Interviewer: The target is a bacterial DUF3150 domain-containing protein.

Target sequence: GLDDRVSGMGHTLFREVARDANELFERSVAGKNQISQRALNPLKRLRDKLDGLSFLDHRVQPMVEAMDNLFVRLPKTGPVTDNLYHELMATILILSDPDKMRMHGEGQLD

Starting binder: SRERRREELREMFLDAYRKVGEELSREGLRTIFDVLARFLGAVSSPEEADRAFDEMLAEARREAAQ

In silico complex, binder last:
């Protein structure tokens, strides 16, 4: 039925976001102790992709809100270091795990 | 349930540690733990968070030492 079709689209979308997040992690995070401003644009595009899909799957809204709250605290220039770097790393790791991201959204509906 | 969310936190933290844990300080690992715990709603107090972090970090380090 329609719920199965929407669910299938949601799974594909979560996998696509996870793939993009994993590539961002490998390219811009792994083996470093800071994140450059250039890496933030891909992350913001991931947030926009996730937000743009909220009408198909509202389970993404808590994650989008968490990302927006973090973005407000990022420096306007220069690299992201220290605690903010670790917060960004954790955020990217959450995005890269589609099973956990889906389970979080389903748990919120309880 | 909170028990389910706590188990999810453990799984995510161990996975994070496998990917980056040996490169990070205890403080950096605690920051990652705090973000994950908040995302999942898995701990209800600072004292619970302290105990859970110590337990999960010790577990992660034992796993890595194998």
């Amino acid at each position: 039925g329609l719920d199965d079709r929407v669910s299938g689209m949601g799974h594909t979308l979560f996998r696509e976001v996870a793939r993009d997040a994993n590539e961002l992690f490998e390219r811009s995070v792994a083996g470093k102790n800071q994140i450059s401003q250039r890496a933030l644009n891909p992350l913001k595009r991931l947030r926009d992709k996730l937000d743009g899909l909220s009408f198909l799957d509202h389970r993404v809204q808590p994650m989008v809100e968490a990302m927006d709250n973090l973005f407000v605290r990022l420096p306007k220039t220069g690299p992201v270091t220290d605690n903010l770097y670790h917060e960004l790393m954790a955020t990217i790791l959450i995005l890269s795990d589609p099973d956990k991201m889906r389970m979080h959204g389903e748990g919120q509906l309880d | 349930s909170r028990e389910r969310r706590r188990e999810e936190l453990r799984e995510m933290f161990l996975d994070a540690y496998r990917k980056v844990g040996e490169e990070l300080s205890r403080e950096g690992l605690r920051t990652i733990f705090d973000v994950l715990a908040r995302f999942l709603g898995a701990v209800s107090s600072p004292e619970e968070a302290d105990r859970a972090f110590d337990e999960m970090l010790a577990e992660a380090r034992r796993e890595a030492a194998q």

Designer: All structures and outcomes here are computed, so they are plausible estimates rather than measurements.

Interviewer: What happens with binder Leu24 to Asn and Ile32 to Trp?

Designer: Leu24, in the loop, touches target His86 and Met89; Ile32, in helix 2, touches target Ala90. The pair is expected to reduce affinity, so the starting design stays. No reliable pose emerges, perhaps from lost hydrophobic contact or crowding by tryptophan.

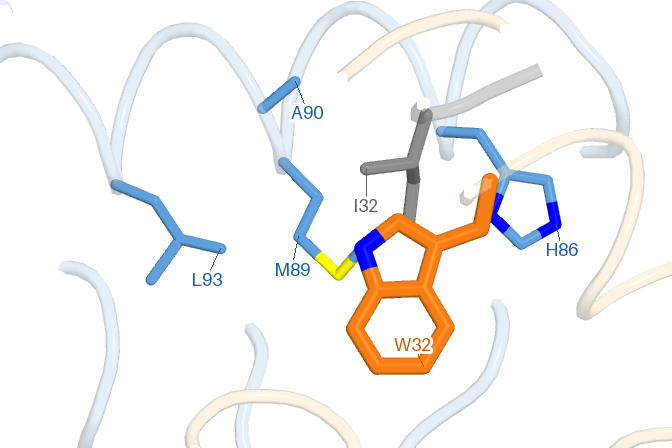
Binder Ile32 to Trp near target Met89 and Ala90, with the old side chain gray, the new orange and target residues blue. The close-ups each come from a single predicted structure, whose polar contacts are dashed; a bond that most other predictions lack is treated as absent in the text.

Interviewer: And binder Lys19 to Arg?

Designer: This helix 1 lysine grazes target Leu93 and Ser96. The edit is expected to enhance affinity and gives us the current lead. Arginine hydrogen-bonds to target Asn22, rests against Phe25 and Leu93, and forms a salt bridge with Glu26. Its broad, charged tip probably suits this mixed patch.

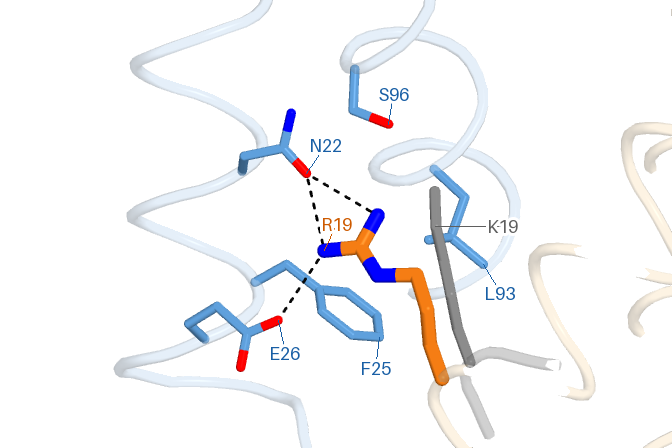
Binder Lys19 to Arg near target Asn22, Phe25 and Glu26.

Interviewer: What about binder Thr31 to Val with Leu36 to Gln?

Designer: From helix 2, they touch target His86 and Ile94, respectively. The variant is more likely to bind, by the model, and both edits stay. Valine meets target His86 and Glu87, while glutamine only brushes Ile94. Valine's added packing may help, but neither edit is isolated.

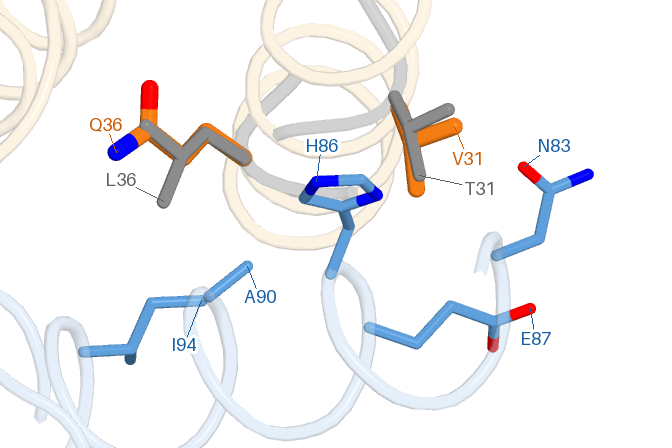
Binder Thr31 to Val and Leu36 to Gln near target His86, Glu87 and Ile94.

Interviewer: Binder Met12 to Ile?

Designer: Met12, in helix 1, lies against target Ile94 and Lys100. This is expected to reduce affinity sharply. Isoleucine keeps both partners, so the contacts don't explain it; methionine's flexible reach may fit better.

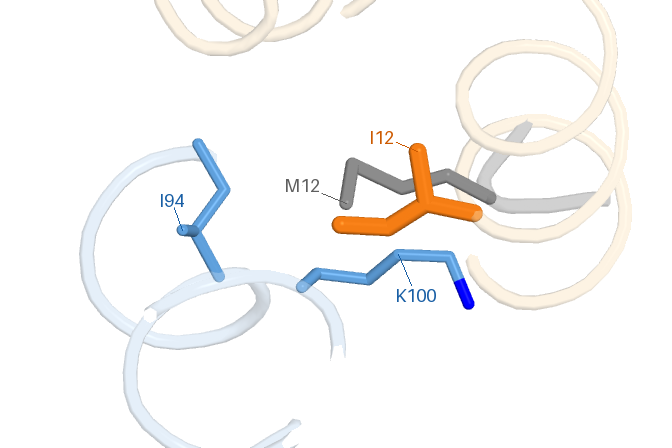
Binder Met12 to Ile near target Ile94 and Lys100.

Interviewer: How about binder Arg5 to Lys and Arg19 to Glu?

Designer: Arg5, in helix 1, skims target Gly107; Arg19 holds the patch around target Glu26. Binding is far less likely, by the model, with no dependable pose. The new glutamate plausibly repels Glu26.

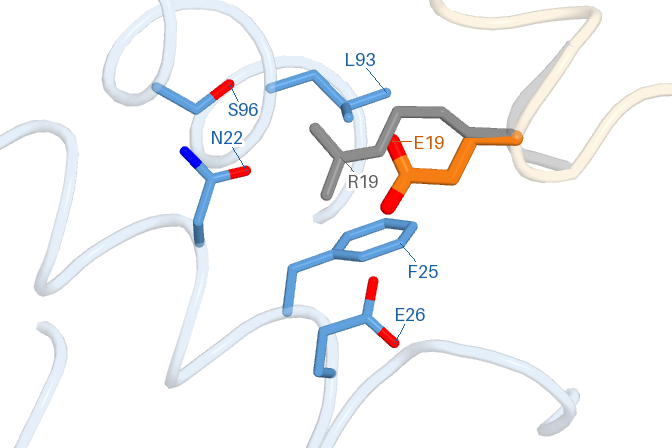
Binder Arg19 to Glu, overlaid on the earlier pose, near target Asn22 and Glu26.

Interviewer: Binder Leu24 to Tyr with Gly28 to Gln?

Designer: Leu24 contacts target His86, which Gly28 in helix 2 scarcely reaches. The pair is expected to reduce affinity greatly. Both new residues meet His86 and tyrosine adds target Met89, but binder Glu8, Ile32 and Phe39 each lose a contact. The added bulk may shift the binder.

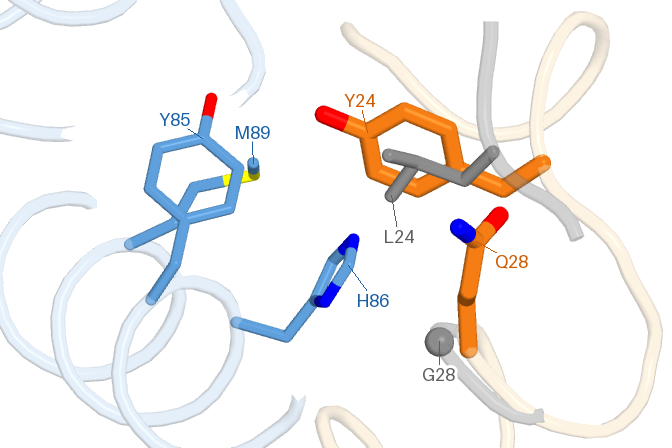
Binder Leu24 to Tyr and Gly28 to Gln near target His86 and Met89.

Interviewer: And binder Met12 to Asn with Arg19 to Leu?

Designer: Met12 covers target Ile94 and Lys100; Arg19 bonds with target Asn22, Glu26 and Ser96. This variant is much less likely to bind, by the model, and its placement is uncertain. Asparagine may be too polar, and leucine cannot make arginine's bonds.

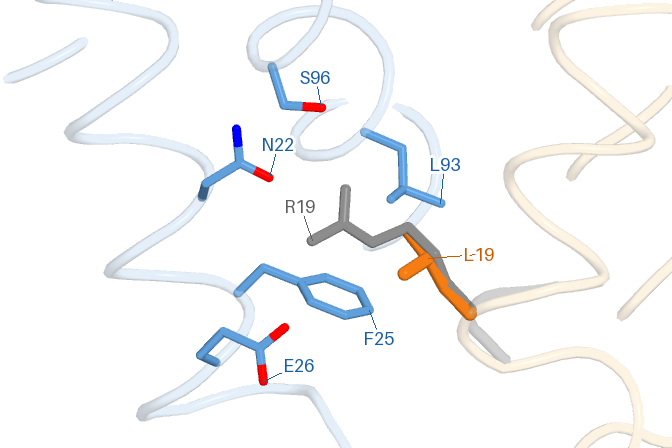
Binder Arg19 to Leu, overlaid on the earlier pose, near target Phe25 and Glu26.

Interviewer: What does binder Phe39 to Ala do?

Designer: Phe39, in helix 2, nestles among target Met63, Ile94, Lys100, Met101 and His104, with a backbone hydrogen bond to His104. Alanine is expected to reduce affinity severely. No convincing pose remains, suggesting the ring is an anchor.

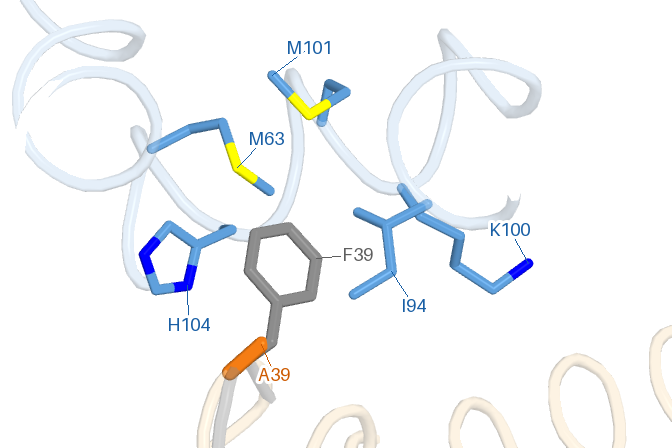
Binder Phe39 to Ala, overlaid on the earlier pose, near target Met63, Ile94 and His104.

Interviewer: Binder Leu24 to Ile with Gly28 to His?

Designer: In the current lead, Leu24 still touches target His86 and Gly28 grazes it. These edits are expected to enhance affinity and are carried forward. Isoleucine contacts target His86 and Met89; histidine meets target Asp82, Asn83 and His86, hydrogen-bonding to Asn83. Binder Ile32 trades target Met89 for His86. These shapes seem to fit better than tyrosine and glutamine, though the credit can't be divided.

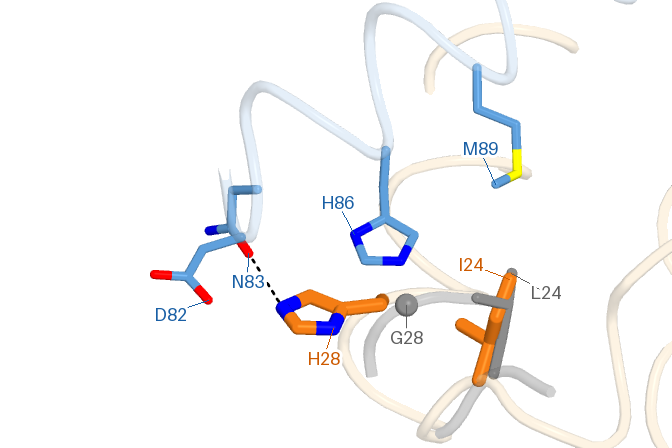
Binder Leu24 to Ile and Gly28 to His near target Asp82, Asn83, His86 and Met89.

Interviewer: What about binder Met12 to Gln and Phe39 to Leu?

Designer: Both originals press against target Ile94 and Lys100. By the model, the variant is far less likely to bind, and it finds no clear pose. Added polarity and a missing ring may undermine that shared packing.

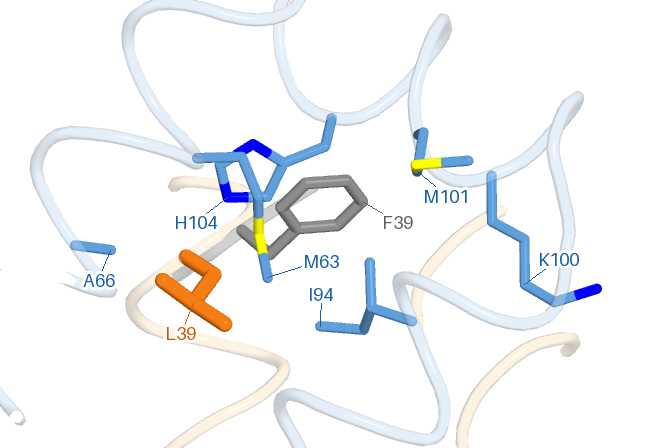
Binder Phe39 to Leu near target Met63, Ile94 and His104.

Interviewer: And binder Met12 to Tyr with Phe39 to Tyr?

Designer: They replace the same packing around target Ile94, and are expected to reduce affinity steeply. The pose is unresolved. A ring may crowd position 12, or a hydroxyl may be hard to bury at 39.

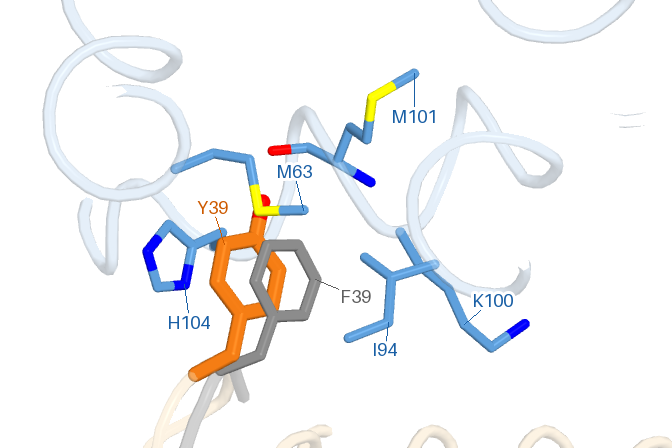
Binder Phe39 to Tyr, overlaid on the earlier pose, near target Met63, Ile94 and Met101.

Interviewer: Binder Arg19 to Val with Glu27 to Asn?

Designer: Arg19 engages target Asn22, Phe25, Glu26 and Leu93; Glu27, in helix 2, brushes target Asn83. Binding becomes much less likely, by the model, without a trustworthy pose. Valine presumably lacks the reach and charge, though the other edit may contribute.

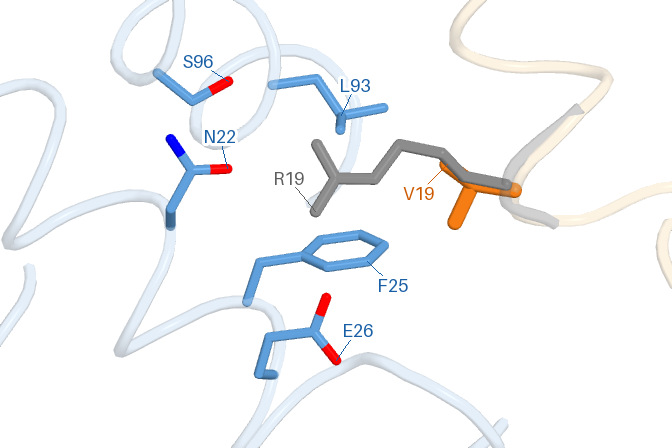
Binder Arg19 to Val, overlaid on the earlier pose, near target Phe25 and Glu26.

Interviewer: How do binder Arg4 to Tyr and Ala16 to His fare?

Designer: In helix 1, Arg4 contacts target Met103 and Ala16 just reaches target Leu93. The edits are expected to reduce affinity greatly. The binder cannot be placed reliably; histidine might not fit alanine's space.

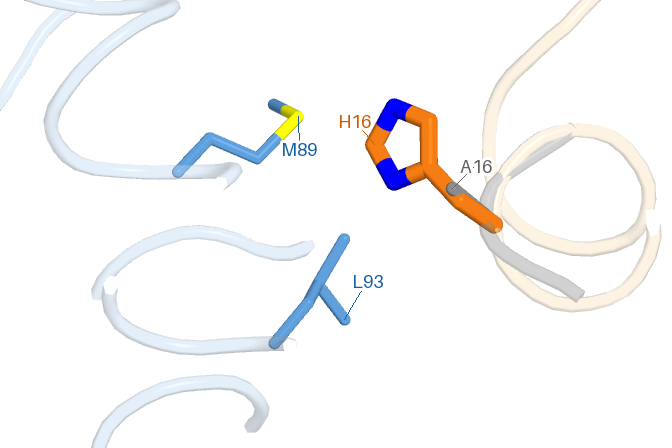
Binder Ala16 to His, overlaid on the earlier pose, near target Met89 and Leu93.

Interviewer: Binder Val20 to Ile and His28 to Ala?

Designer: Val20, in the loop, touches target Phe25 and Met89; His28 spans target Asp82, Asn83 and His86. This is less likely to bind than the current lead, by the model. Isoleucine keeps only Met89, alanine only His86, and binder Ile24 loses its packing. That end of the interface apparently loosens.

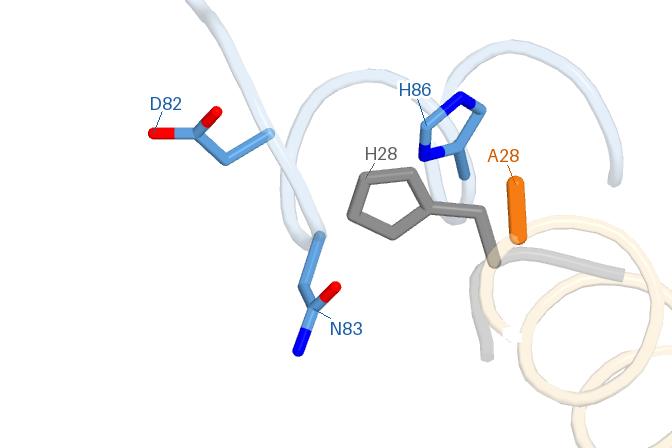
Binder His28 to Ala near target Asp82, Asn83 and His86.

Interviewer: What about binder Arg6 to Gln and Glu8 to Ala?

Designer: In helix 1, Arg6 has no lasting target contact, while Glu8 touches target Lys100 and Met103, forming a salt bridge with the lysine. The pair is expected to enhance affinity and joins the current lead. Alanine keeps the packing without the bridge, and glutamine stays unengaged. The contacts don't explain the gain; alanine may steady the helix.

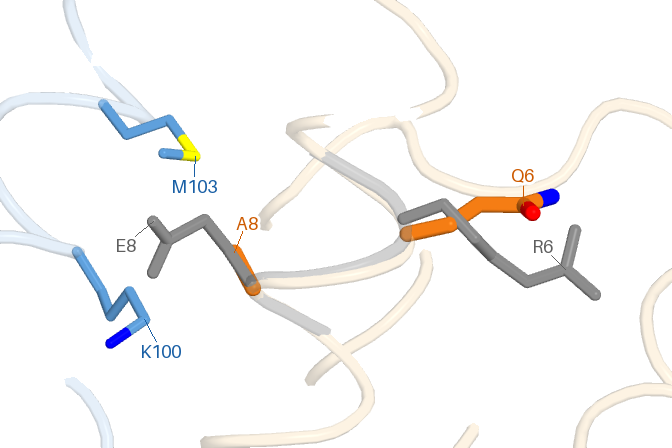
Binder Arg6 to Gln and Glu8 to Ala, with target Lys100 and Met103.

Interviewer: Binder Glu27 to Arg with Phe39 to Arg?

Designer: Glu27 skims target Asn83, and Phe39 sits among target Met63, Ile94 and their neighbors. The variant is far less likely to bind, by the model, and has no settled pose. Burying a charge at 39 is probably costly.

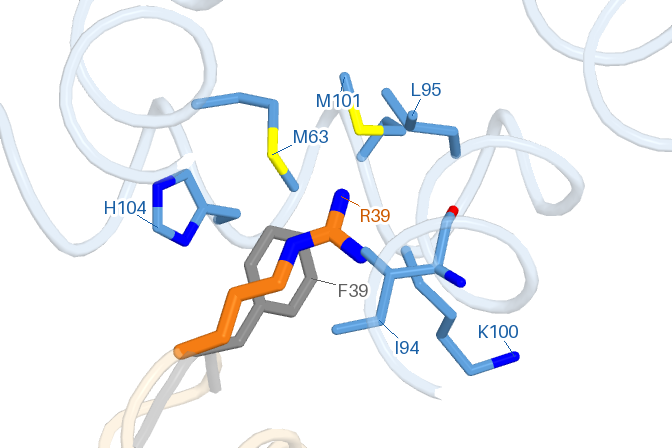
Binder Phe39 to Arg, overlaid on the earlier pose, near target Met63, Ile94 and Lys100.

Interviewer: And binder Arg5 to Tyr with Val31 to Ile?

Designer: Arg5 now grazes target Met103; Val31 contacts target Asn83, His86 and Glu87. Predicted affinity is essentially unchanged, so the current lead stands. Tyrosine leans on Met103 and isoleucine keeps valine's partners, so the extra bulk seems to add little.

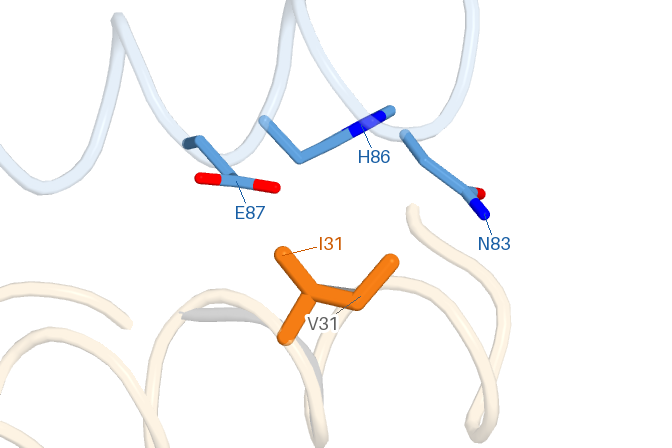
Binder Val31 to Ile near target Asn83, His86 and Glu87.

Interviewer: Binder Ile24 to Arg with Val31 to Glu?

Designer: Ile24 touches target His86 and Met89, and Val31 shares His86. These edits are expected to reduce affinity sharply. Arginine hydrogen-bonds to target Tyr85 and the Lys32 backbone, and glutamate to target His86. Despite some new packing elsewhere, binder His28 loses target Asp82 and its bond to Asn83, and binder Ile32 leaves target Ala90. The charges may pull the interface out of alignment.

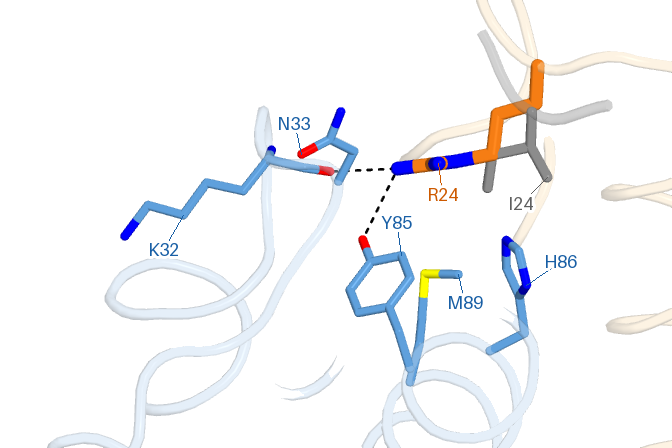
Binder Ile24 to Arg near target Lys32, Tyr85 and His86.

Interviewer: Which design is best overall?

Designer: The binder carrying Arg6 to Gln, Glu8 to Ala, Lys19 to Arg, Leu24 to Ile, Gly28 to His, Thr31 to Val and Leu36 to Gln. By the model, it is far more likely to bind than the start, and its interface is confidently predicted.

Its sequence: SRERRQEALREMFLDAYRRVGEEISREHLRVIFDVQARFLGAVSSPEEADRAFDEMLAEARREAAQ

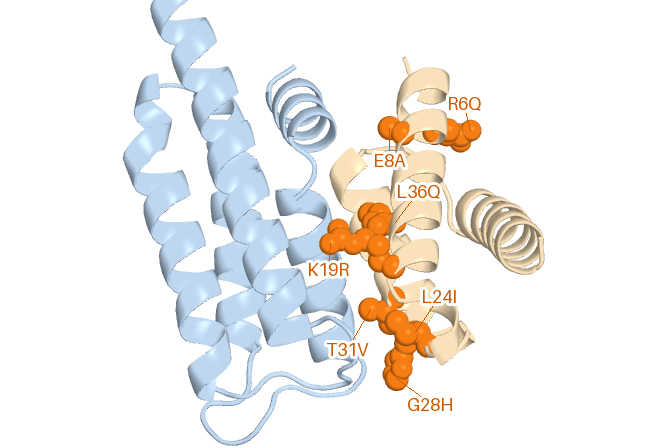
The final complex, with the target pale blue, the binder pale orange and changed side chains as orange spheres.

Interviewer: What does this target want from a binder?

Designer: The predictions favor phenylalanine at binder position 39 and methionine at 12, both against target Ile94 and Lys100, and arginine at 19 to reach target Asn22, Phe25 and Glu26. Single edits support all three.

Paired edits suggest modest hydrophobic residues at binder positions 20, 24, 31 and 32, along the target's surface from His86 to Ala90, plus histidine at 28 to bond with target Asn83. Alanine suffices at binder position 8.

On the binder, the predictions argue against replacing Met12, Arg19 or Phe39 and, more tentatively, against large rings at 16, 24 or 32 and charges at 24 or 31. They favor new contacts that leave the main existing ones in place.